# Mutating an antibody against a bacterial DUF1540 domain-containing protein

Target sequence: MIKTVIEMPRVSQCEMVGCVYNSKKRCHAKAITVGDFLSPECDTYLPGSAHVTQVKTDAGVGACKVIGCEFNTDYECSPDEVQLGHQDGMVRCLSYQER

Starting antibody Fv, numbered sequentially along each chain: VH: EVQLVQSGAEVKKPGASVKVSCKASGYIFTHGSMYWVRQAPGQGLEWIGEIKIGYLKTNFNEKFKSRATLTVDTSTSTAYLELSSLRSEDTAVYYCARIDILFYWGQGTLVTVSS VL: DIQMTQSPSSLSASVGDRVTITCKASQNIKKYVAWFQQKPGKAPKGLIYSASKLESGVPSRFSGSGSGTDFTLTISSLQPEDFATYYCQQFRSYPLTFGQGTKVEIK

Backbone model:
Amino acid sequence: MIKTVIEMPRVSQCEMVGCVYNSKKRCHAKAITVGDFLSPECDTYLPGSAHVTQVKTDAGVGACKVIGCEFNTDYECSPDEVQLGHQDGMVRCLSYQER
Amino acid sequence: EVQLVQSGAEVKKPGASVKVSCKASGYIFTHGSMYWVRQAPGQGLEWIGEIKIGYLKTNFNEKFKSRATLTVDTSTSTAYLELSSLRSEDTAVYYCARIDILFYWGQGTLVTVSS
Amino acid sequence: DIQMTQSPSSLSASVGDRVTITCKASQNIKKYVAWFQQKPGKAPKGLIYSASKLESGVPSRFSGSGSGTDFTLTISSLQPEDFATYYCQQFRSYPLTFGQGTKVEIK
């Protein structure tokens, strides 16, 4: 069986420790999606008190829907890594820059 | 395939409330927002508000803020718009819409408010 | 609130005509505009997003242009199925607002 390797920007930190995928400010989802056209919130956020136990790898950014972000090209994020944080009661991409 | 299927037409008297449902399929329901839009007969489109489903956070057009409630049931992948204190000018087709990469719209729900 | 003003409110055209519809925003919305087509009794259908990007499955005779406050939807050669009402919408800031619509009718 051939495993596909898909290179994605790494989620290097996430401040939302109340997310099921968060362990020690790292995101352990396989991949996240970010936002809608203007709002860079993490779509993958799942609130909960129990956390995932599979913590070998950091999540990648699978798609970014924030077309207003400077780093968005064809719904893909260009930096090597991004950071997520708590803003306005939501988990948002802190690496977002309006173009 | 993303689908949004709305509840059927409603006839209401002034002062009543209506609750319109919008059942989603074909995507992860808690990712992103559900928008609500209405269109009075022969008129244009009017944005009512949105709910960011995973966060249960709402944004409203101020015109509707005091009378509209947006909720979701994640176990059935269904969004709801409730509009209270109905008036005849609330007669319209009410749409749910999913704003993702593409715009997906429900088929619309006619709400008629008449004496 | 950002007001979106469409011109004209209606027009009559023949199959094969070039149709141009404009939308003016009350303040700078960069390219945060979408265009929708709506036929009677149907939900709106997306045509153009981000001012000029064609949605999947939309015929190439549709195009959009503009930035800032002035935006244009163009149908290069009108077809029978294009007789509908067209709306612009800004998604720069809340509340989201639509233009009043442009009805394209058979001449």
């Amino acid at each position: 069986m051939i495993k596909t390797v898909i290179e994605m920007p790494r989620v290097s930190q996430c401040e939302m420790v109340g997310c099921v995928y968060n362990s020690k400010k790292r995101c352990h989802a396989k991949a996240i999606t970010v936002g809608d056209f203007l709002s860079p919130e993490c779509d993958t956020y799942l609130p909960g008190s129990a956390h995932v136990t599979q913590v070998k790898t950091d999540a990648g950014v699978g798609a970014c829907k924030v077309i207003g972000c400077e780093f968005n090209t064809d719904y893909e994020c260009s930096p090597d890594e991004v950071q997520l944080g708590h803003q306005d009661g939501m988990v948002r991409c802190l690496s977002y820059q309006e173009r | 395939e993303v689908q949004l299927v709305q509840s059927g037409a409603e006839v209401k008297k002034p002062g009543a409330s209506v609750k319109v449902s919008c059942k989603a399929s074909g995507y992860i329901f808690t990712h992103g927002s559900m928008y609500w839009v209405r269109q009075a007969p022969g008129q244009g489109l009017e944005w009512i508000g949105e709910i960011k489903i995973g966060y249960l956070k709402t944004n409203f057009n101020e015109k509707f803020k005091s009378r509209a409630t947006l909720t979701v049931d994640t176990s059935t992948s269904t969004a709801y718009l409730e509009l209270s204190s109905l008036r005849s000018e609330d007669t319209a087709v009410y749409y749910c819409a999913r704003i993702d990469i593409l715009f997906y719209w429900g088929q619309g729900t006619l709400v008629t408010v008449s004496s | 609130d950002i007001q979106m003003t469409q011109s004209p409110s209606s027009l009559s055209a023949s199959v094969g005509d070039r149709v141009t519809i404009t939308c003016k925003a009350s303040q700078n919305i960069k390219k945060y505009v979408a265009w929708f087509q709506q036929k009677p009794g149907k939900a709106p259908k997306g045509l153009i997003y981000s001012a000029s990007k064609l949605e999947s499955g939309v015929p190439s005779r549709f195009s959009g242009s503009g930035s800032g406050t002035d935006f244009t939807l163009t149908i290069s050669s009108l077809q029978p199925e294009d007789f509908a009402t067209y709306y612009c919408q800004q998604f720069r800031s809340y509340p989201l607002t639509f233009g009043q619509g442009t009805k394209v009718e058979i001449k």

All structures here are computer models, and every effect on binding is predicted from them rather than measured.

## Trial 1

Light-chain R92, in CDR-L3, forms a salt bridge with target E98. With R to L at position 92, would the antibody hold on more firmly?

Result: No, far less firmly, by prediction. No reliable bound structure emerges. Leucine cannot pair with a carboxylate, so the missing charge is the likely cause.

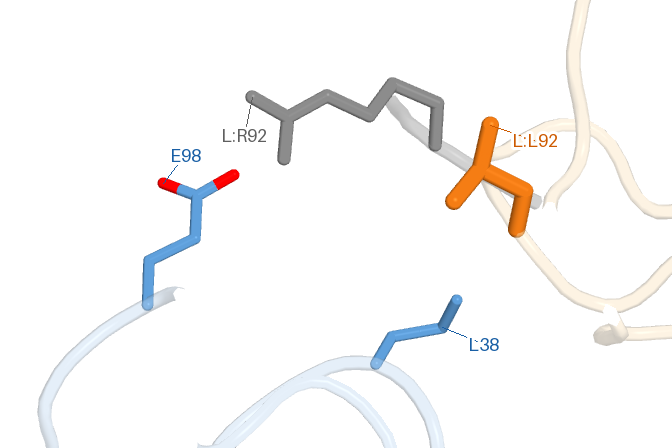
Light-chain R to L at position 92 near target L38 and E98, with the old side chain gray, the new one orange and target residues blue. Each close-up shows one of several predicted models, with close polar atoms joined by dashes; only those that persist from model to model count as bonds in the text.

## Trial 2

The heavy chain takes S to N at position 33 and Y to K at 55; the light chain takes Y to Q at 49. S33 grazes target D36, and Y49 packs against and hydrogen-bonds to target Y75. Y55 rests on target E41, Y45, M90 and V91 and hydrogen-bonds to the backbone of C42 and V91. What happens to binding?

Result: Predicted binding falls sharply, leaving no dependable model. Losing two well-connected aromatic rings is a plausible cause, though no mutation is isolated.

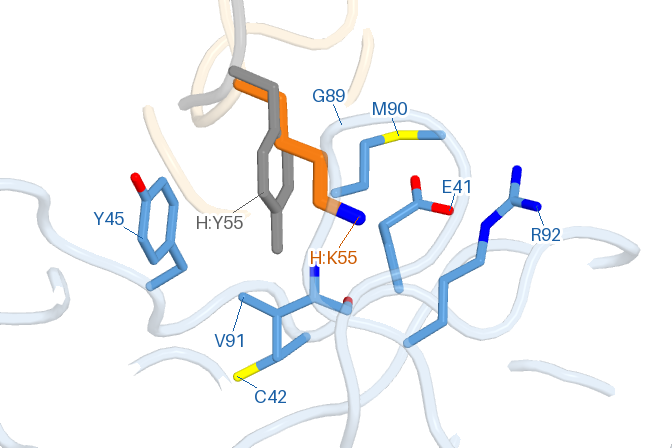
Heavy-chain Y to K at position 55, overlaid on the parent's pose, near target E41, Y45, M90 and V91.

## Trial 3

Next come heavy-chain Y to W at position 55 and F to W at 103, with light-chain K to D at 30. Y55 has the contacts just described, F103 lies against target F37, and K30 bonds to target E98 and the R99 backbone. Does this variant lose affinity?

Result: Yes, a large loss is predicted, and its placement is uncertain. Aspartate could repel target E98, and either tryptophan could crowd its site.

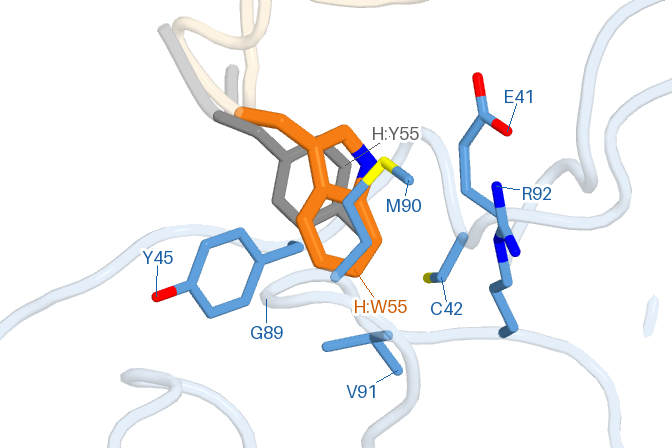
Heavy-chain Y to W at position 55, superimposed on the parent's pose, near target C42, Y45, M90 and V91.

## Trial 4

Now take heavy-chain Y to W at position 55 alone, replacing the CDR-H2 tyrosine that bonds to target C42 and V91. Is it beneficial, detrimental or neutral?

Result: Strongly detrimental in the prediction, with no trustworthy complex. Aromatic character is apparently insufficient: the site probably needs tyrosine's size and hydroxyl, which both lysine and tryptophan fail to match.

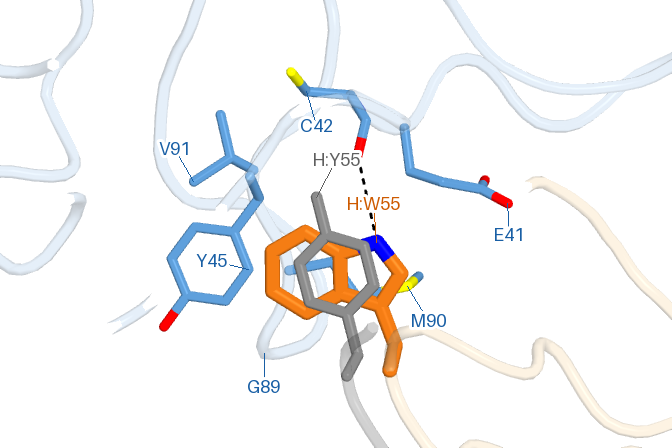
Heavy-chain Y to W at position 55 beside target C42, Y45, M90 and V91.

## Trial 5

Heavy-chain T30, in CDR-H1, only brushes target D43. Would T to D at position 30 tighten the grip?

Result: No, the predicted grip is much weaker, and no convincing pose is found. So faint a contact does not explain this, though repulsion from the acidic target surface is possible.

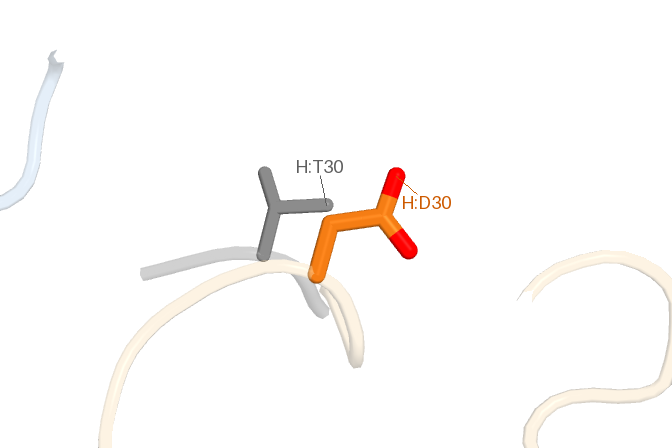
Heavy-chain T to D at position 30, with no target residue close enough to draw.

## Trial 6

Light-chain S50, in CDR-L2, makes a glancing contact with target I67. What does S to Y at position 50 do to binding?

Result: Predicted binding increases, and this becomes the parent. The ring covers target I67 and G68, probably burying surface that serine leaves open. Light-chain Y49 takes over from F91 in packing against I67, and light-chain Y32 gains a hydrogen bond to target E98.

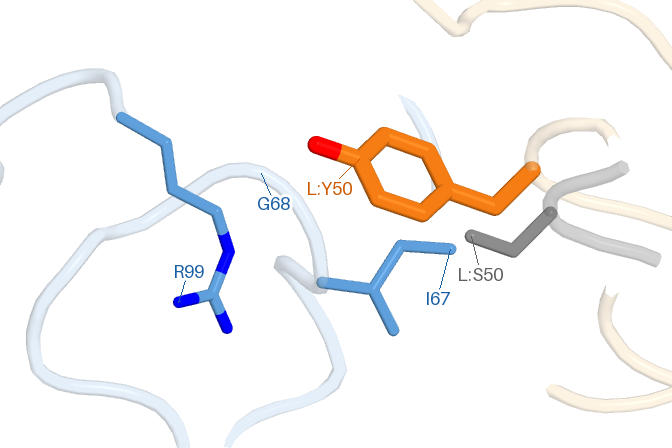
Light-chain S to Y at position 50 beside target I67, G68 and R99.

## Trial 7

Heavy-chain K to R at position 52 joins light-chain K to G at 30 and F to G at 91. K52 forms salt bridges with target D36 and E41, K30 engages target E98 and R99, and F91 sits against target F37 and L38. Is affinity lost?

Result: Yes, heavily, according to the prediction, and the binding mode is unresolved. The glycines remove a charge and a hydrophobic contact, which may mask whatever arginine does.

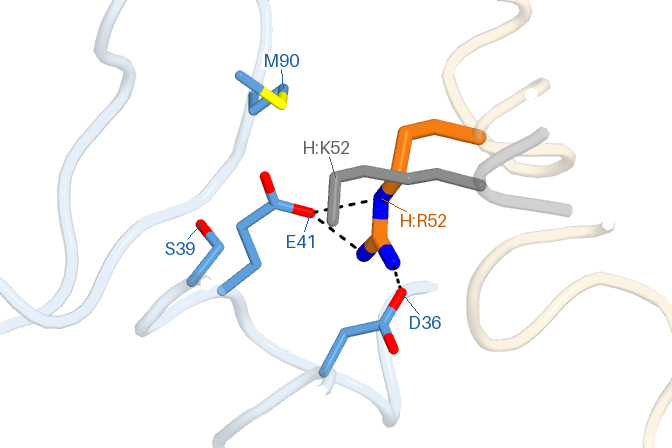
Heavy-chain K to R at position 52 near target D36, S39, E41 and M90.

## Trial 8

The heavy chain takes G to L at position 54, I to V at 99 and I to L at 101. G54 skims target Y45, I99 packs against target F37, and I101 against target K65 and Y75. Beneficial, detrimental or neutral?

Result: Predicted to be beneficial, so all three enter the parent. L54 rests on target D43 and Y45, L101 contacts F37 and Y75, and V99 only grazes D36. Added packing in CDR-H2 and a better hydrophobic fit in CDR-H3 may both contribute.

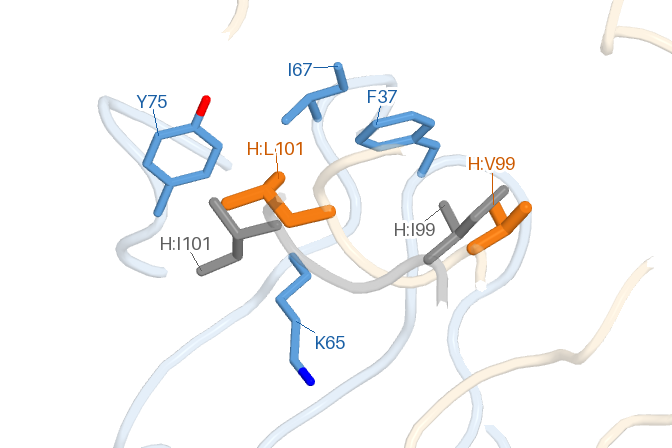
Heavy-chain I to L at position 101 and I to V at 99 near target F37, K65 and Y75.

## Trial 9

Consider heavy-chain D to S at position 100, with light-chain Y to L at 32 and Y to F at 50. D100 pairs with target K65 and shares a backbone hydrogen bond with F37. Y32 touches target G68 and bonds to E98, while Y50 covers I67 and G68. Would this variant hold more firmly?

Result: No, it is predicted to hold less firmly. F50 keeps the packing and adds target R99, but S100 and L32 make only faint contacts. Their lost polar bonds are the likelier cost.

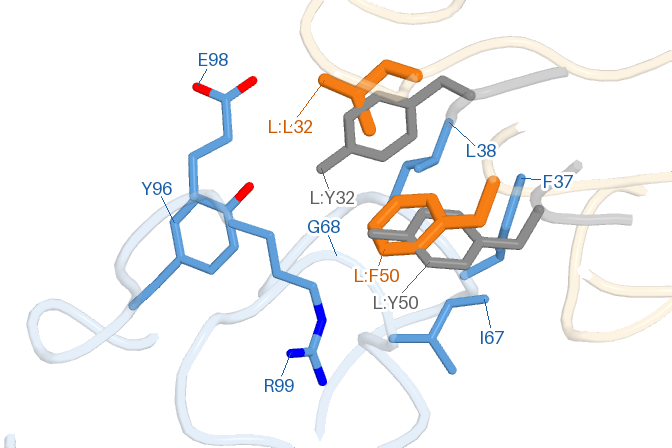
Light-chain Y to F at position 50 and Y to L at 32 near target I67, G68, E98 and R99.

## Trial 10

The heavy chain takes S to G at position 33, L to W at 54 and D to E at 100. S33 brushes target D36, L54 lies on target D43 and Y45, and D100 holds target F37 and K65. How does binding respond?

Result: Computed binding drops steeply. G33 has no stable contact, while W54 bonds to the target Y45 backbone and packs against Y45, L46 and P47. E100 keeps the salt bridge but loses the backbone bond and packing. New contacts may not compensate for disturbing an established fit.

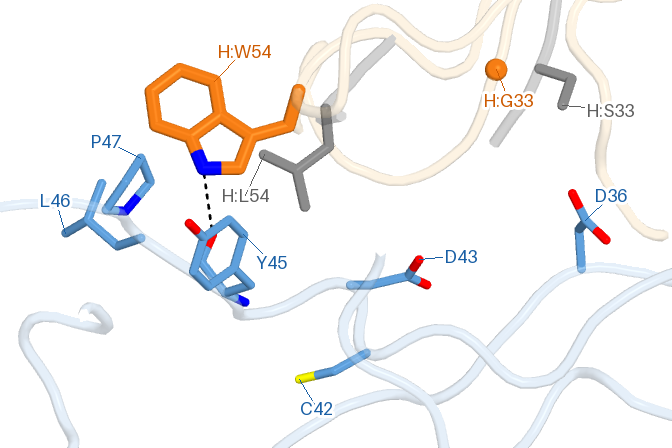
Heavy-chain L to W at position 54 and S to G at 33 near target D36, D43, Y45 and P47.

## Trial 11

Heavy-chain L to N at position 54 and K to H at 57 accompany light-chain Y to L at 32. L54 covers target D43 and Y45, K57 touches target M90 and bonds to the D88 backbone, and Y32 contacts target G68 and E98. Does affinity suffer?

Result: Yes, predicted affinity is much lower. N54 trades packing for hydrogen bonds to the D43 and Y45 backbone, H57 retains only M90, and L32 loses the E98 bond. The new bonds probably do little to repay these losses, since polar groups must shed water to form them.

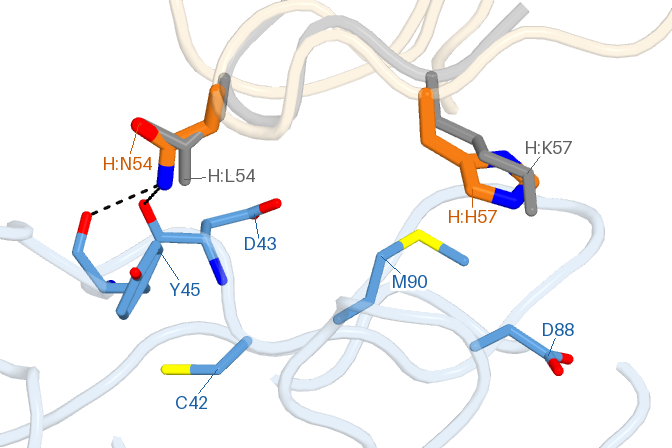
Heavy-chain L to N at position 54 and K to H at 57 near target D43, Y45, D88 and M90.

## Trial 12

Take heavy-chain F to I at position 103, with light-chain K to R at 30 and R to K at 92. F103 packs against target F37, and both basic residues pair with target E98. Is the set beneficial, detrimental or neutral?

Result: Detrimental, as modelled. Both salt bridges survive, but I103 makes no lasting target contact. The missing ring is the leading suspect, though it is not tested alone.

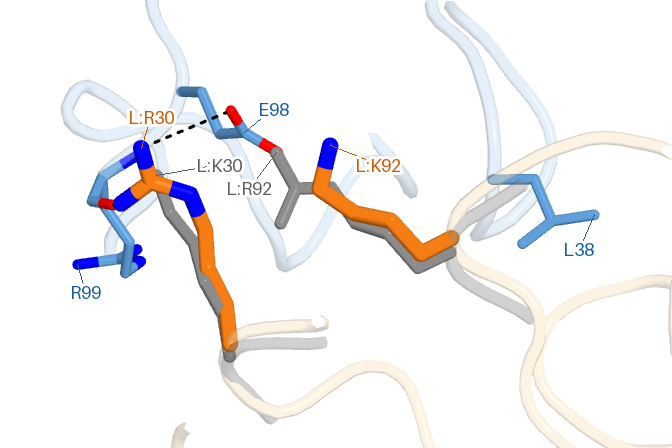
Light-chain K to R at position 30 and R to K at 92 near target L38, E98 and R99.

## Trial 13

Heavy-chain S33, in CDR-H1, just reaches target D36. Would S to R at position 33 give a firmer hold?

Result: No, the predicted hold is about the same, and the parent stays. R33 forms a salt bridge with target D36, packs against L38 and hydrogen-bonds to S39. However, heavy-chain K52 loses D36 and M90, so the gains and losses may cancel.

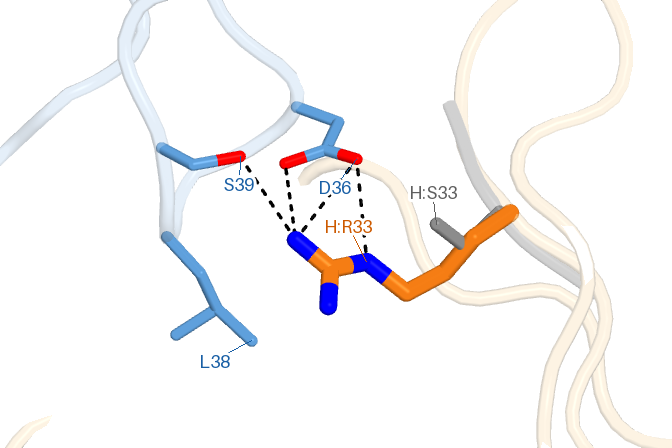
Heavy-chain S to R at position 33 beside target D36, L38 and S39.

## Trial 14

The heavy chain takes K to R at position 57, V to A at 99 and D to V at 100. K57 contacts target D88 and M90, V99 skims target D36, and D100 bonds to target F37 and K65. What becomes of binding?

Result: Predicted binding decreases. R57 preserves lysine's contacts, and A99 grazes F37. V100 still packs against K65 but loses the salt bridge and backbone bond, which likely matters most.

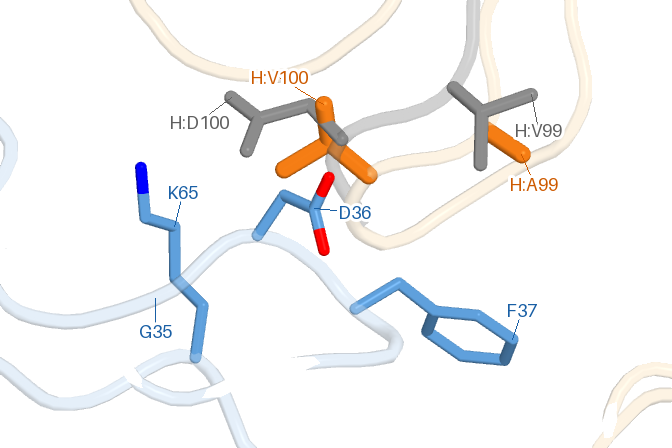
Heavy-chain D to V at position 100 and V to A at 99 near target D36, F37 and K65.

## Trial 15

The heavy chain takes S to R at position 33, K to R at 52 and I to V at 53. S33 brushes target D36; K52 pairs with target D36 and E41 and contacts S39 and M90; I53 has no consistent target contact. Does this variant lose affinity?

Result: No, it gains predicted affinity and becomes the parent. R33 forms salt bridges with target D36 and E41, while R52 pairs with E41 and D43 and bonds to the G35 backbone. The arginines appear to share the acidic patch instead of competing for D36. R33 alone was neutral, so R52, V53 or the combination makes the difference.

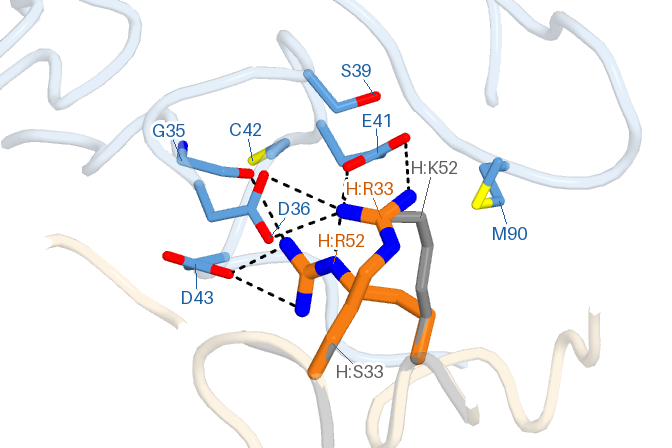
Heavy-chain K to R at position 52 and S to R at 33 near target G35, D36, E41 and D43.

## Trial 16

Heavy-chain R to S at position 33 and R to K at 52 come with light-chain Y to S at 50. The arginines engage target D36, E41 and D43, and Y50 rests on target I67. Beneficial, detrimental or neutral?

Result: Detrimental in the prediction. K52 resumes its earlier contacts, but the serines scarcely reach D36 and I67. This fits the earlier gains without separating their contributions.

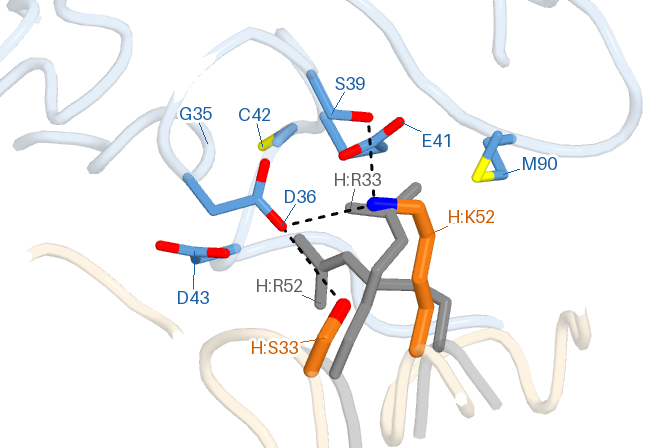
Heavy-chain R to K at position 52 and R to S at 33 near target D36, S39, E41 and D43.

## Trial 17

Heavy-chain G32, in CDR-H1, lightly touches target D43. Would G to L at position 32 strengthen the hold?

Result: No, the computed hold weakens. L32 only grazes target K65, while heavy-chain D100 loses its packing there and its backbone bond to target F37. The added bulk probably nudges CDR-H3 out of place.

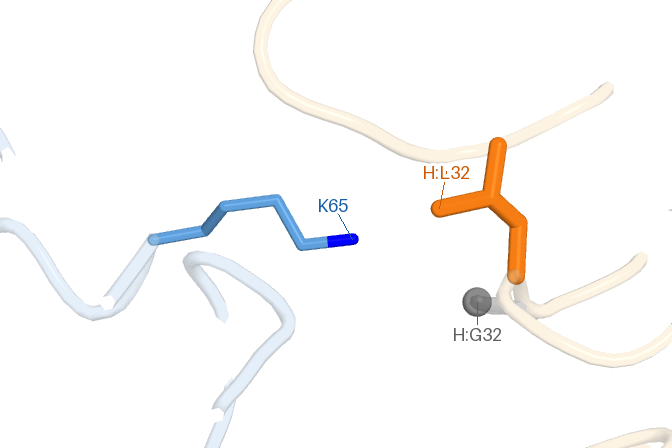
Heavy-chain G to L at position 32 near target K65.

## What the predictions favor

The best design combines the mutations of trials 6, 8 and 15. It has a confidently modelled interface and is predicted to bind far better than the starting antibody.

Final sequence: VH: EVQLVQSGAEVKKPGASVKVSCKASGYIFTHGRMYWVRQAPGQGLEWIGEIRVLYLKTNFNEKFKSRATLTVDTSTSTAYLELSSLRSEDTAVYYCARVDLLFYWGQGTLVTVSS VL: DIQMTQSPSSLSASVGDRVTITCKASQNIKKYVAWFQQKPGKAPKGLIYYASKLESGVPSRFSGSGSGTDFTLTISSLQPEDFATYYCQQFRSYPLTFGQGTKVEIK

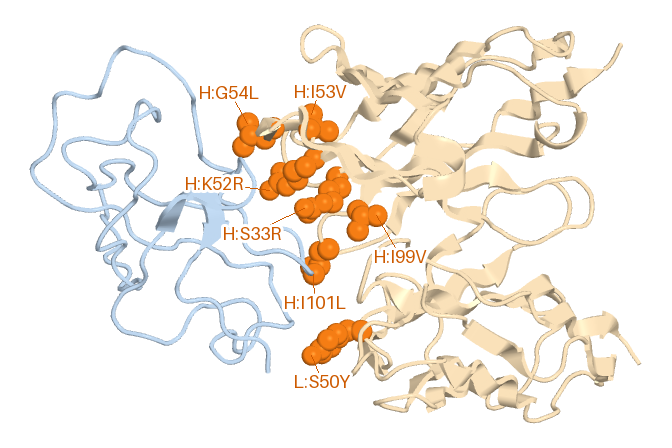
The whole final complex, with the target pale blue, the antibody pale orange and side chains that differ from the start as orange spheres.

The predictions favor complementary charges: heavy-chain R33 and R52 across target D36, E41 and D43, light-chain K30 and R92 at target E98, and heavy-chain D100 at target K65.

They also favor well-fitted rings and nonpolar side chains. Heavy-chain Y55 spans target Y45, M90 and V91 and bonds to the target backbone, with L54 alongside. Heavy-chain V99, L101 and F103 and light-chain F91 surround target F37. Light-chain Y49 and Y50 cover target I67, and light-chain Y32 bonds to target E98.

Single mutations warn against tryptophan at heavy-chain 55, aspartate at heavy-chain 30, bulk at heavy-chain 32 and an uncharged side chain at light-chain 92. Grouped mutations suggest, less certainly, keeping heavy-chain D100 and the interface rings. Avoid adding a contact that merely displaces a neighbor's, since the predictions reward side chains that fit together.